The target is the MntA family adenylyltransferase antitoxin of a type VII toxin-antitoxin system, from an unclassified Paenibacillus: MLLDPSIRQHFMRTASEHRNVRRVFLFGSRAKGDADERSDIDLAVEAPEADEREWLEIMHQLEDFETLLAMDIIRLDEASSSLREVIYKEGQIVYEQPKGETKPDELRQRDHAVKGSD

The starting binder is a nanobody of 122 residues: QVQLQESGGGLVQAGGSLRLSCAASGTIDNIRVMGWYRQAPGKERELVASISIDGNTSYADSVKGRFTISRDNAKNTVYLQMNSLKPEDTAVYYCAVARLGPYRPGSYRSYWGQGTQVTVSS

Folding the sequences together gives this model.
């Protein structure tokens, strides 16, 4: 993935502060290696249980860093099925929520590990 | 591009009222959510109130019952009516929006105003 490590770390930290963010994907040219220095940052955020207040916070916190690059943020649960399929196939996970932090009463799979690394 | 112009801040005594306005201009179709953030010295920025295009509102617990957010969709303007103001409400207030783009379903961009100072003296 073609993404500045400090920007990647910012996305991971921001996402981890929201219990309703399940995954964050980088997709588009930066995920495929076709990017140049002017390419947008294309993110997809999986947060189907976030209300509009939390969605506003997620977006603005993700964008809260110094850059001249435009960001395009896809709310994954509102994307078309064809776009979701492309993101799942060609995107790269930047953040995935650890299973034990999601719901207190949820049965937990033992083989789940932290999935934030490449 | 969306430009946000805030107004209505100022100095007011505790118990008083202020009304903030934020007018959006530029590419203003599909503004889905508008909100007010505030940041006091030494504190993290806080989402105070938000309103969706459908009129659904949400408030921080610290302002419920005292602040009212409203939206004029025809003018793409959001308002924050602030009543029963307390010294703890002193902060820079920022307007923010989430806009849905026209070409990819679910694609959002956000925009921020420059902020307006609200000072509540005791």
């Amino acid at each position: 993935m073609l993404l500045d490590p400090s920007i990647r770390q910012h996305f991971m930290r921001t996402a981890s502060e929201h219990r309703n963010v399940r995954r964050v994907f980088l997709f588009g040219s930066r995920a495929k290696g076709d990017a140049d220095e002017r390419s947008d940052i294309d993110l997809a955020v999986e947060a189907p249980e976030a209300d509009e207040r939390e969605w506003l916070e997620i977006m603005h916190q993700l964008e809260d860093f110094e850059t001249l690059l435009a960001m395009d943020i896809i709310r994954l649960d509102e994307a078309s099925s064809s776009l979701r399929e492309v993101i799942y196939k060609e995107g790269q996970i930047v953040y995935e929520q650890p299973k034990g932090e999601t719901k207190p009463d949820e049965l937990r799979q033992r083989d789940h590990a932290v999935k934030g690394s490449d | 591009q969306v430009q946000l112009q805030e107004s209505g801040g100022g100095l007011v005594q505790a118990g008083g009222s202020l009304r903030l306005s934020c007018a959006a201009s530029g590419t203003i179709d599909n503004i889905r959510v508008m909100g007010w953030y505030r940041q006091a010295p030494g504190k993290e920025r806080e989402l105070v109130a938000s309103i969706s295009i459908d009129g659904n509102t949400s408030y921080a617990d610290s302002v419920k019952g005292r602040f009212t957010i409203s939206r004029d969709n025809a003018k793409n303007t959001v308002y924050l009516q602030m009543n029963s103001l307390k010294p703890e409400d002193t902060a820079v207030y920022y307007c923010a929006v989430a806009r849905l783009g026209p070409y990819r379903p679910g694609s959002y961009r956000s925009y921020w105003g420059q902020g307006t100072q609200v000072t509540v003296s005791s």

Residues are numbered sequentially along each chain, with no antibody scheme. The site includes a target helix running through E52 to E63, where W55, L56 and M59 offer a hydrophobic surface, a neighbouring strand from D72 to R75, and E78, A79 and L83 beyond it. The binder's CDR1, CDR2 and framework meet the helix, while CDR3 follows the strand and reaches the helix too. All structures and binding outcomes here are computer predictions, not measurements. Each variant is made from and compared with the baseline, the best design so far.

Binder G106, in CDR3, shares a backbone hydrogen bond with target R75. Is binding worse or better with G106L?

Prediction: Far worse. The variant has no reliable placement on the target. Glycine may allow a close approach or a backbone shape that leucine cannot.

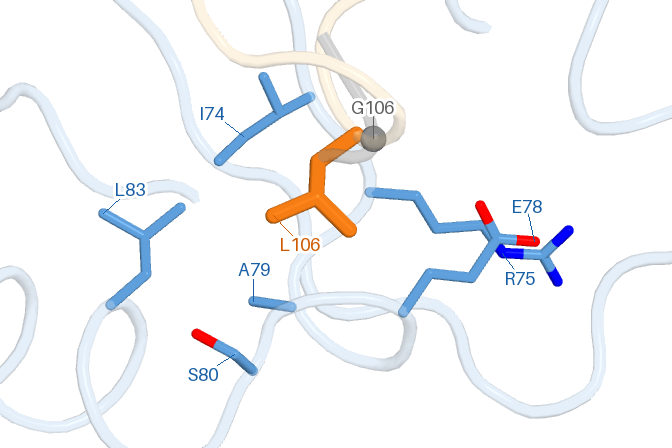
G106L near target R75, E78 and A79, with the old residue gray, the new one orange and the target's residues blue. Here and below, any dashes link polar atoms that lie close in one sampled model; the text counts only contacts that most of the models share.

Binder Y108 lies against target W55, M59, R75 and E78, hydrogen bonds to E78 and pairs backbones with I73. Could Y108F weaken the interaction?

Prediction: Unlikely; it should stay similar, so the baseline stands. Phenylalanine keeps the packing and backbone bond but loses the bond to E78, suggesting that the hydroxyl is dispensable. Among other shifts, binder R32 gains salt bridges to target E52 and E78, which may compensate.

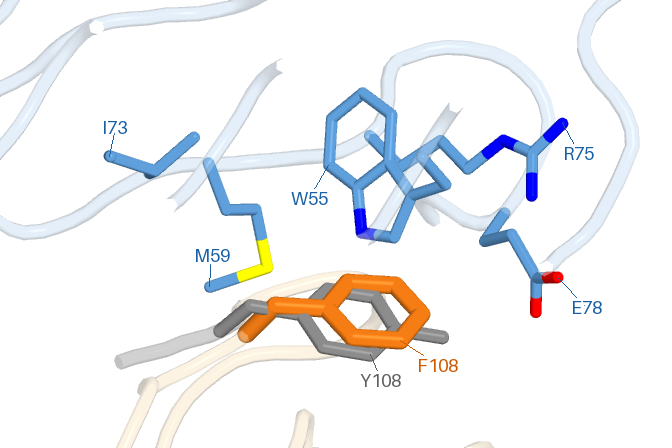
Y108F among target W55, M59, I73, R75 and E78.

Binder R109, in CDR3, hydrogen bonds to the backbone of target M71. If we swap in R109K, does the binder hold on any differently?

Prediction: Yes, it holds on better, and R109K enters the baseline. Lysine forms a salt bridge with target D72, perhaps because the shorter side chain places its charge more suitably. Binder R32 also pairs with target E52, while binder R104 lets go of target F27 and D42.

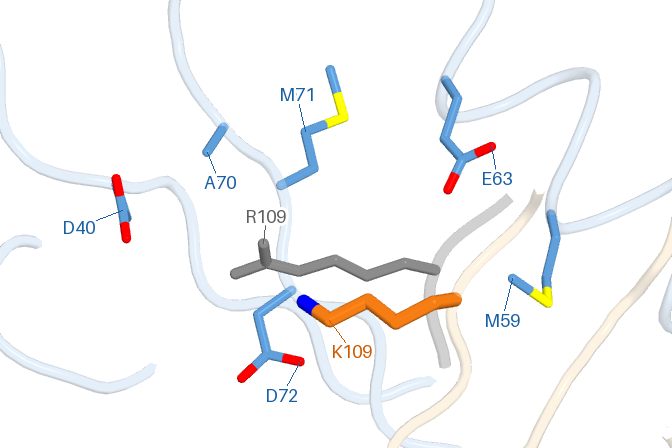
R109K beside target M71 and D72.

Binder S110, in CDR3, hydrogen bonds to E63 on the target helix. Is binding worse or better with S110L?

Prediction: Far better, and S110L is carried forward. Leucine nestles against target M59, H60 and E63, and binder K109 gains a hydrogen bond to the target's M71 backbone. Covering the nonpolar parts of these helix side chains probably outweighs serine's polar contact.

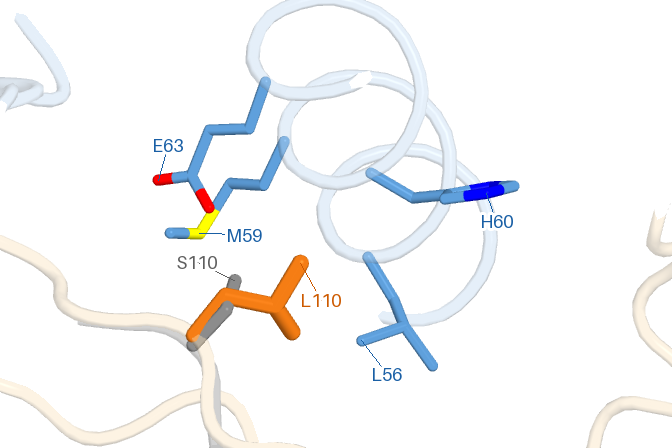
S110L facing target M59, H60 and E63.

Binder L100 grazes target E78, binder Y108 rests on target W55, M59, R75 and E78, and binder K109 bonds to the target's M71 backbone. Could combining L100Y, Y108Q and K109R weaken the interaction?

Prediction: Yes, it likely weakens it greatly. Y100 hydrogen bonds to E78 and Q108 to W55, but Q108 no longer covers R75 or E78, and R109 makes only glancing contacts. Losing the ring at 108 is a plausible cause, though undoing R109K or changing L100 may contribute.

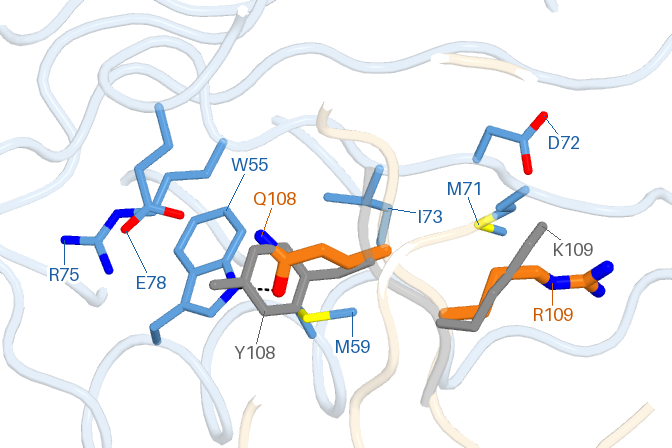
Y108Q and K109R near target W55, M59, M71 and D72.

In CDR3, G101 has no lasting target contact, S107 hydrogen bonds to target D72, and Y108 sits between the target's helix and strand. If we swap in G101L, S107Y and Y108F, does the binder hold on any differently?

Prediction: Yes, it holds on better, and all three join the baseline. Y107 lies across target D72, I74 and L83, F108 preserves the ring's packing, and L101 still has no steady partner. Binder R32 and G106 gain bonds to target E78. The added packing at 107 is a reasonable explanation, since Y108F alone changes little, but this variant cannot separate the three.

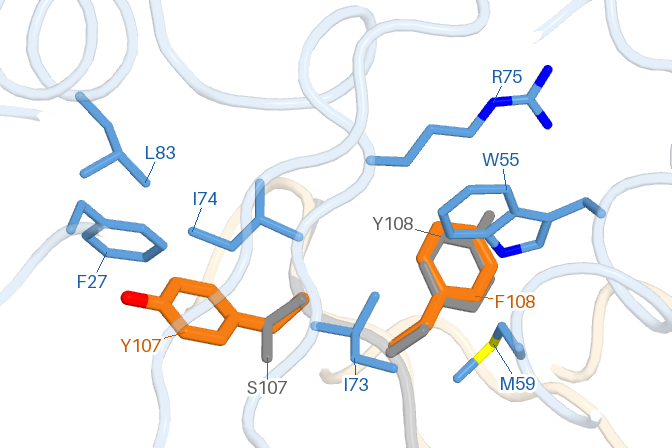
S107Y and Y108F with target W55, M59, I74 and L83.

Binder A98, early in CDR3, only brushes target L56 and M59. Is binding worse or better with A98I?

Prediction: Neither; it is about the same, and alanine stays. Isoleucine reaches target W55, L56 and M59. The contacts do not explain why this extra packing brings no gain.

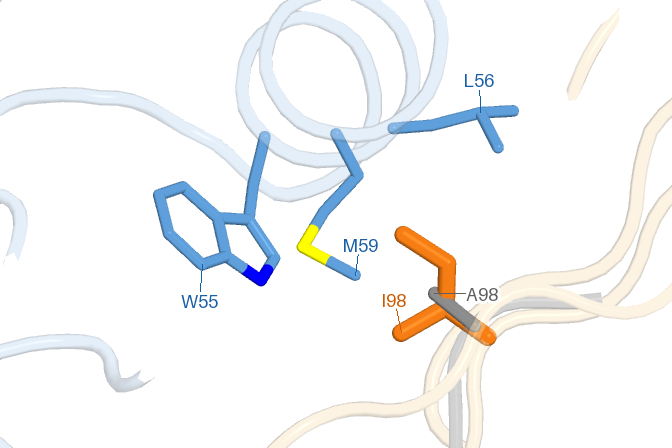
A98I next to target W55, L56 and M59.

In CDR1, V33 rests on target E52 and L56, and M34 skims L56; in CDR3, Y107 covers target D72, I74 and L83. Could V33G, M34W and Y107W together weaken the interaction?

Prediction: Yes, it likely weakens it severely. W107 keeps tyrosine's partners and adds target F27, but G33 loses contact and W34 still only skims L56. Removing valine's packing may be costly, and tryptophan at 34, a position that usually faces the nanobody's core, may strain the fold.

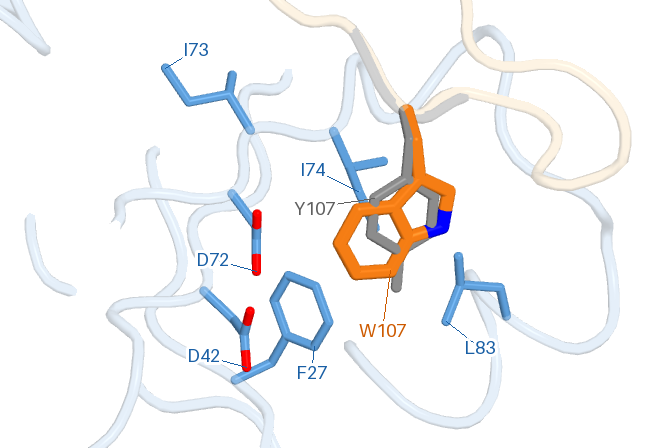
Y107W among target F27, D72, I74 and L83.

Binder G35, in CDR1, makes faint contact with target L56. If we swap in G35E, does the binder hold on any differently?

Prediction: Yes, it loses much of its hold, and no dependable bound structure emerges. Glutamate probably forces both bulk and charge into a tight, nonpolar space.

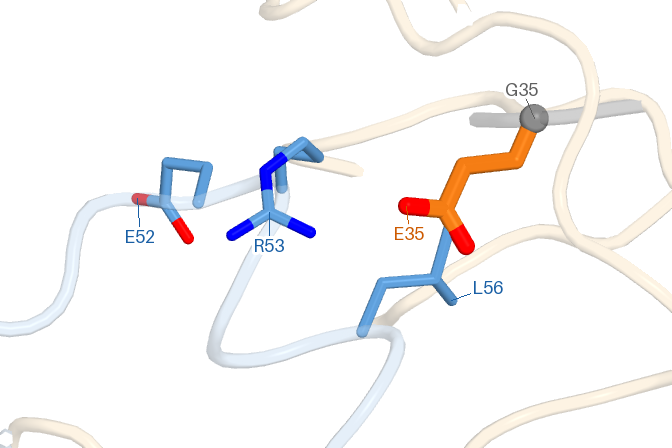
G35E overlaid on the baseline pose, near target E52, R53 and L56.

Binder L100, in CDR3, just reaches target E78. Is binding worse or better with L100I?

Prediction: Neither; it is essentially unchanged, and leucine stays. Isoleucine sits more fully against E78, but a hydrophobic contact with a charged residue probably offers little.

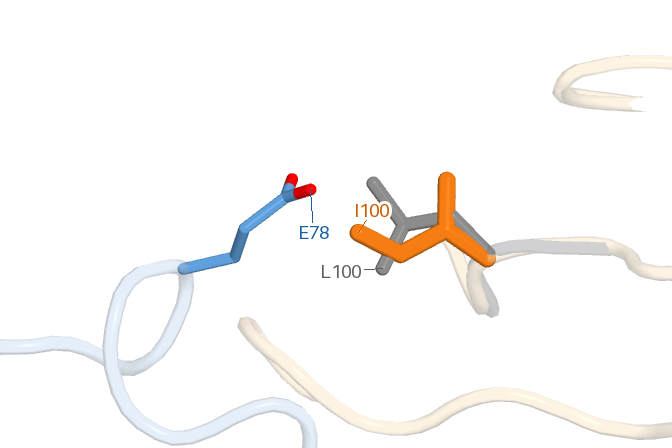
L100I beside target E78.

Binder F108 contacts target W55, M59, R75 and E78, binder K109 now only grazes M59, and binder L110 covers target M59, H60 and E63. Could F108V, K109R and L110S together weaken the interaction?

Prediction: Yes, it likely weakens it greatly, leaving no trustworthy arrangement of the complex. The variant reverses two favorable substitutions and removes a ring, so it probably uncovers much of the surface around M59. The share of each change is unknown.

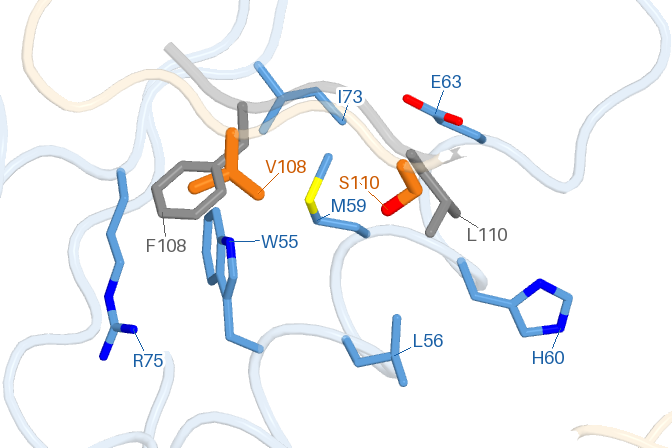
F108V and L110S overlaid on the baseline pose, near target W55, M59, H60 and E63.

Binder Y107 spans target D72, I74 and L83. If we swap in Y107I, does the binder hold on any differently?

Prediction: Yes, it holds on less well. Isoleucine retains only the contact with I74. Hydrophobicity alone seems insufficient here, as a short, branched side chain lacks the reach and broad face of a ring.

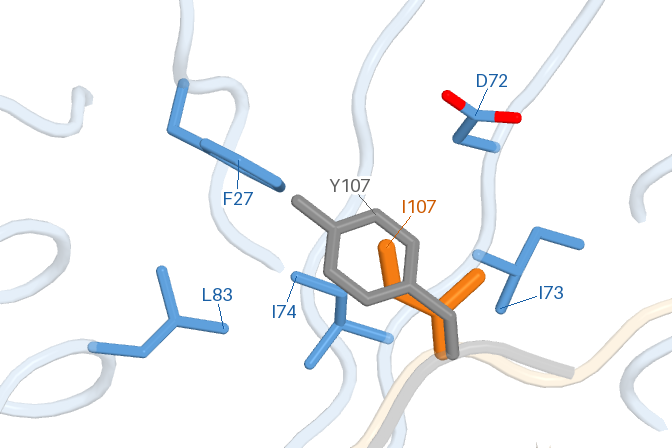
Y107I with target D72, I74 and L83.

Binder S52, in CDR2, touches target E52, binder L100 brushes target E78, and binder L110 lies on the target helix. Is binding worse or better with S52Y, L100A and L110P?

Prediction: Far worse, and the binder cannot be placed with confidence. Proline removes leucine's side chain and may distort the CDR3 backbone, while tyrosine may crowd the helix. No single substitution can be assigned the loss.

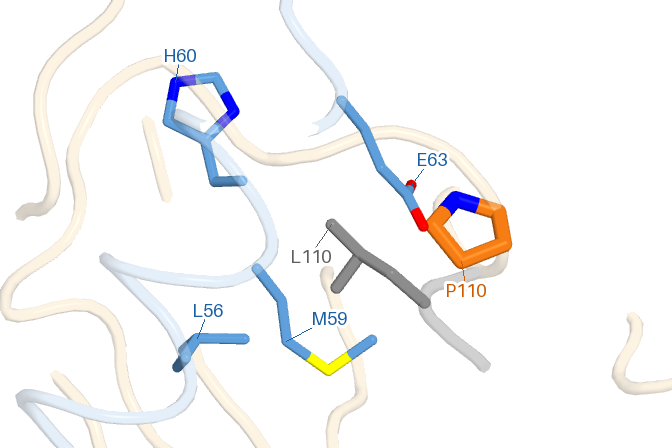
L110P overlaid on the baseline pose, facing target M59, H60 and E63.

Binder L110 presses against target M59, H60 and E63. Could L110A alone weaken the interaction?

Prediction: Yes, it likely weakens it. Alanine meets the same residues but presumably buries less of their surface. The binder's framework contacts also shift: Y37 loses target L56 and E57, while L47 picks up L56.

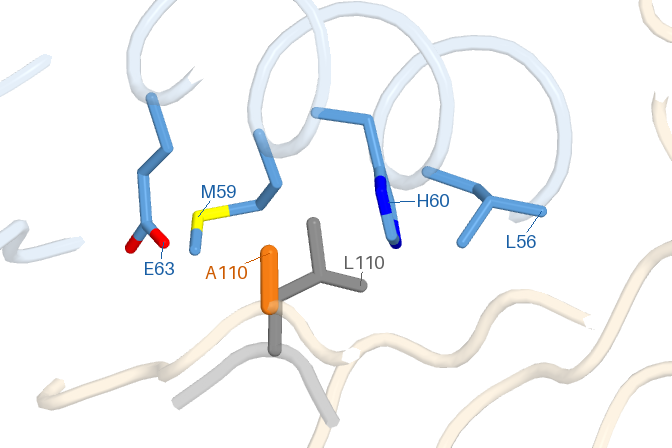
L110A near target L56, M59, H60 and E63.

Binder G35 lies just within reach of target L56. If we swap in G35N, does the binder hold on any differently?

Prediction: Yes, its hold is far weaker, with no convincing bound position. Asparagine is neutral and smaller than glutamate, so charge alone is unlikely to explain the sensitivity at 35. Lack of room fits both results.

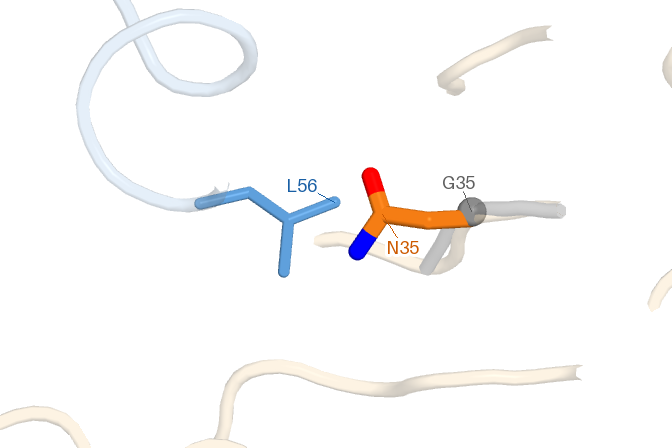
G35N overlaid on the baseline pose, beside target L56.

Binder P105 rests on target A79, while binder Y107 and F108 set their rings along the target strand, F108 also reaching the helix. Could P105H, Y107W and F108Q together weaken the interaction?

Prediction: Yes, it likely weakens it sharply, and the new contacts are too uncertain to read. Losing the ring at 108 again accompanies a large drop, but replacing proline could also reshape the loop, and tryptophan's effect is not isolated.

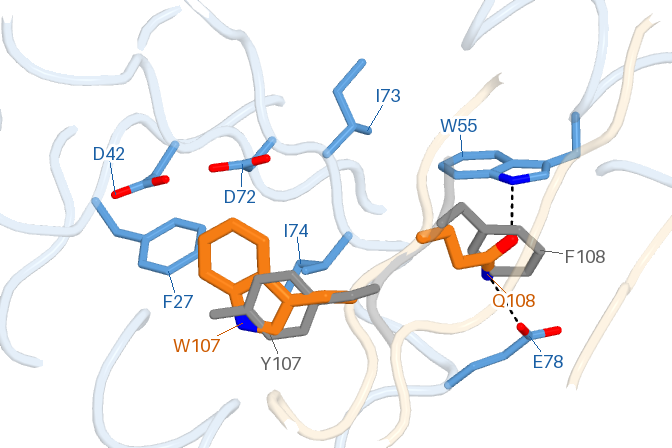
Y107W and F108Q with target F27, W55, D72 and I74.

Binder R104, in CDR3, makes only marginal contact with target D72 in this baseline. Is binding likely to weaken with R104S?

Prediction: No, it should stay similar, and arginine is retained. Serine has no steady target contact, while binder S50 gains one with target R53. The salt bridges that R104 makes to target D42 and D72 in the starting design are already gone, so there is probably little to lose.

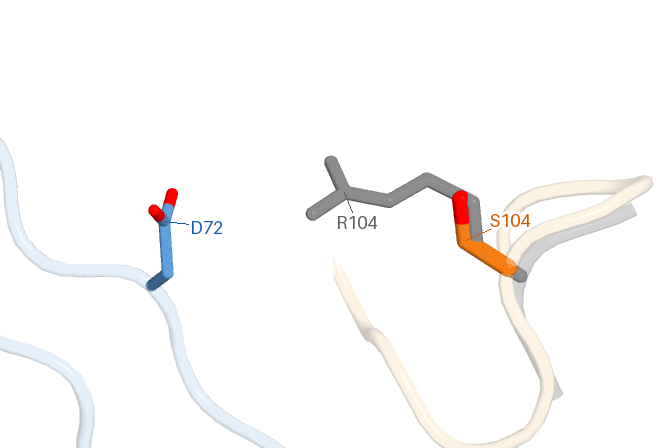
R104S near target D72.

Binder G35 offers only a light touch to target L56. If we swap in G35F, does the binder hold on any differently?

Prediction: Yes, it holds on far less well and finds no reliable fit. An acidic, a neutral polar and an aromatic side chain all fare badly here, suggesting that the helix needs the space glycine leaves.

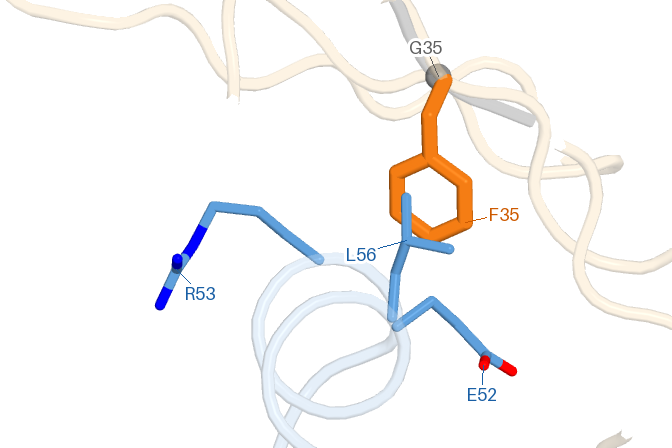
G35F overlaid on the baseline pose, near target E52, R53 and L56.

Binder G106 now shares backbone hydrogen bonds with both R75 and E78 of the target. Is binding worse or better with G106E?

Prediction: Worse. Glutamate hydrogen bonds to target S80 and leans on L83, but the original backbone bonds disappear and binder F108 loses its packing against E78. As with leucine, adding a side chain probably disturbs the loop's close fit.

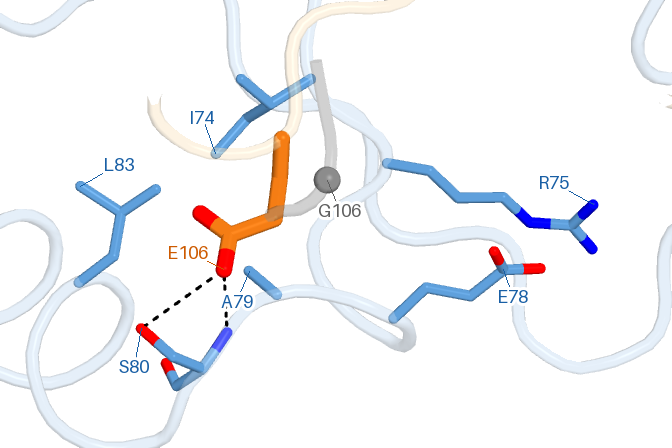
G106E among target R75, E78, S80 and L83.

The best design carries G101L, S107Y, Y108F, R109K and S110L. Its interface is modelled with confidence, and it is predicted to bind far better than the start.

Its sequence is: QVQLQESGGGLVQAGGSLRLSCAASGTIDNIRVMGWYRQAPGKERELVASISIDGNTSYADSVKGRFTISRDNAKNTVYLQMNSLKPEDTAVYYCAVARLLPYRPGYFKLYWGQGTQVTVSS

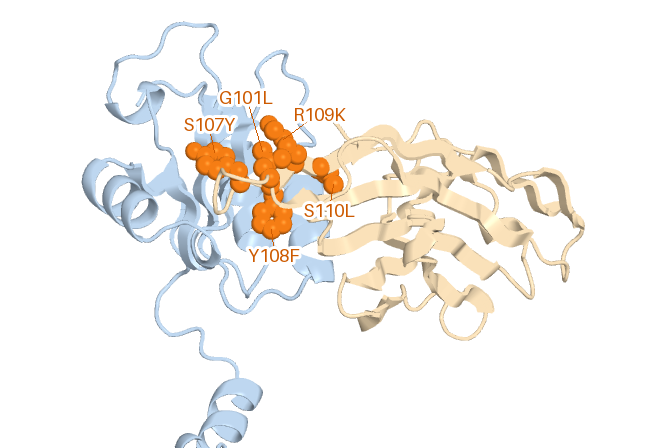
The final complex, with the target pale blue, the binder pale orange and the side chains that differ from the start as orange spheres.

Against this target, the predictions favor a CDR3 that pairs its backbone with the target strand and covers the surface on either side. That means glycine at binder position 106, a broad ring such as tyrosine at 107 over target D72, I74 and L83, and phenylalanine or tyrosine at 108 against target W55 and M59, although that ring is only ever removed alongside other substitutions. Leucine at 110, over target M59, H60 and E63, gives the clearest single predicted gain. Lysine is preferred to arginine at 109, though its salt bridge does not persist. Binder V33, Y37, L47 and W112 complete the modelled contact with the helix, and binder R32 pairs with target E52 and E78.

The substitutions tried singly at binder positions 98, 100 and 104 make little predicted difference. The predictions argue against adding a side chain at binder G35 or G106, and against shrinking those at 107 or 110.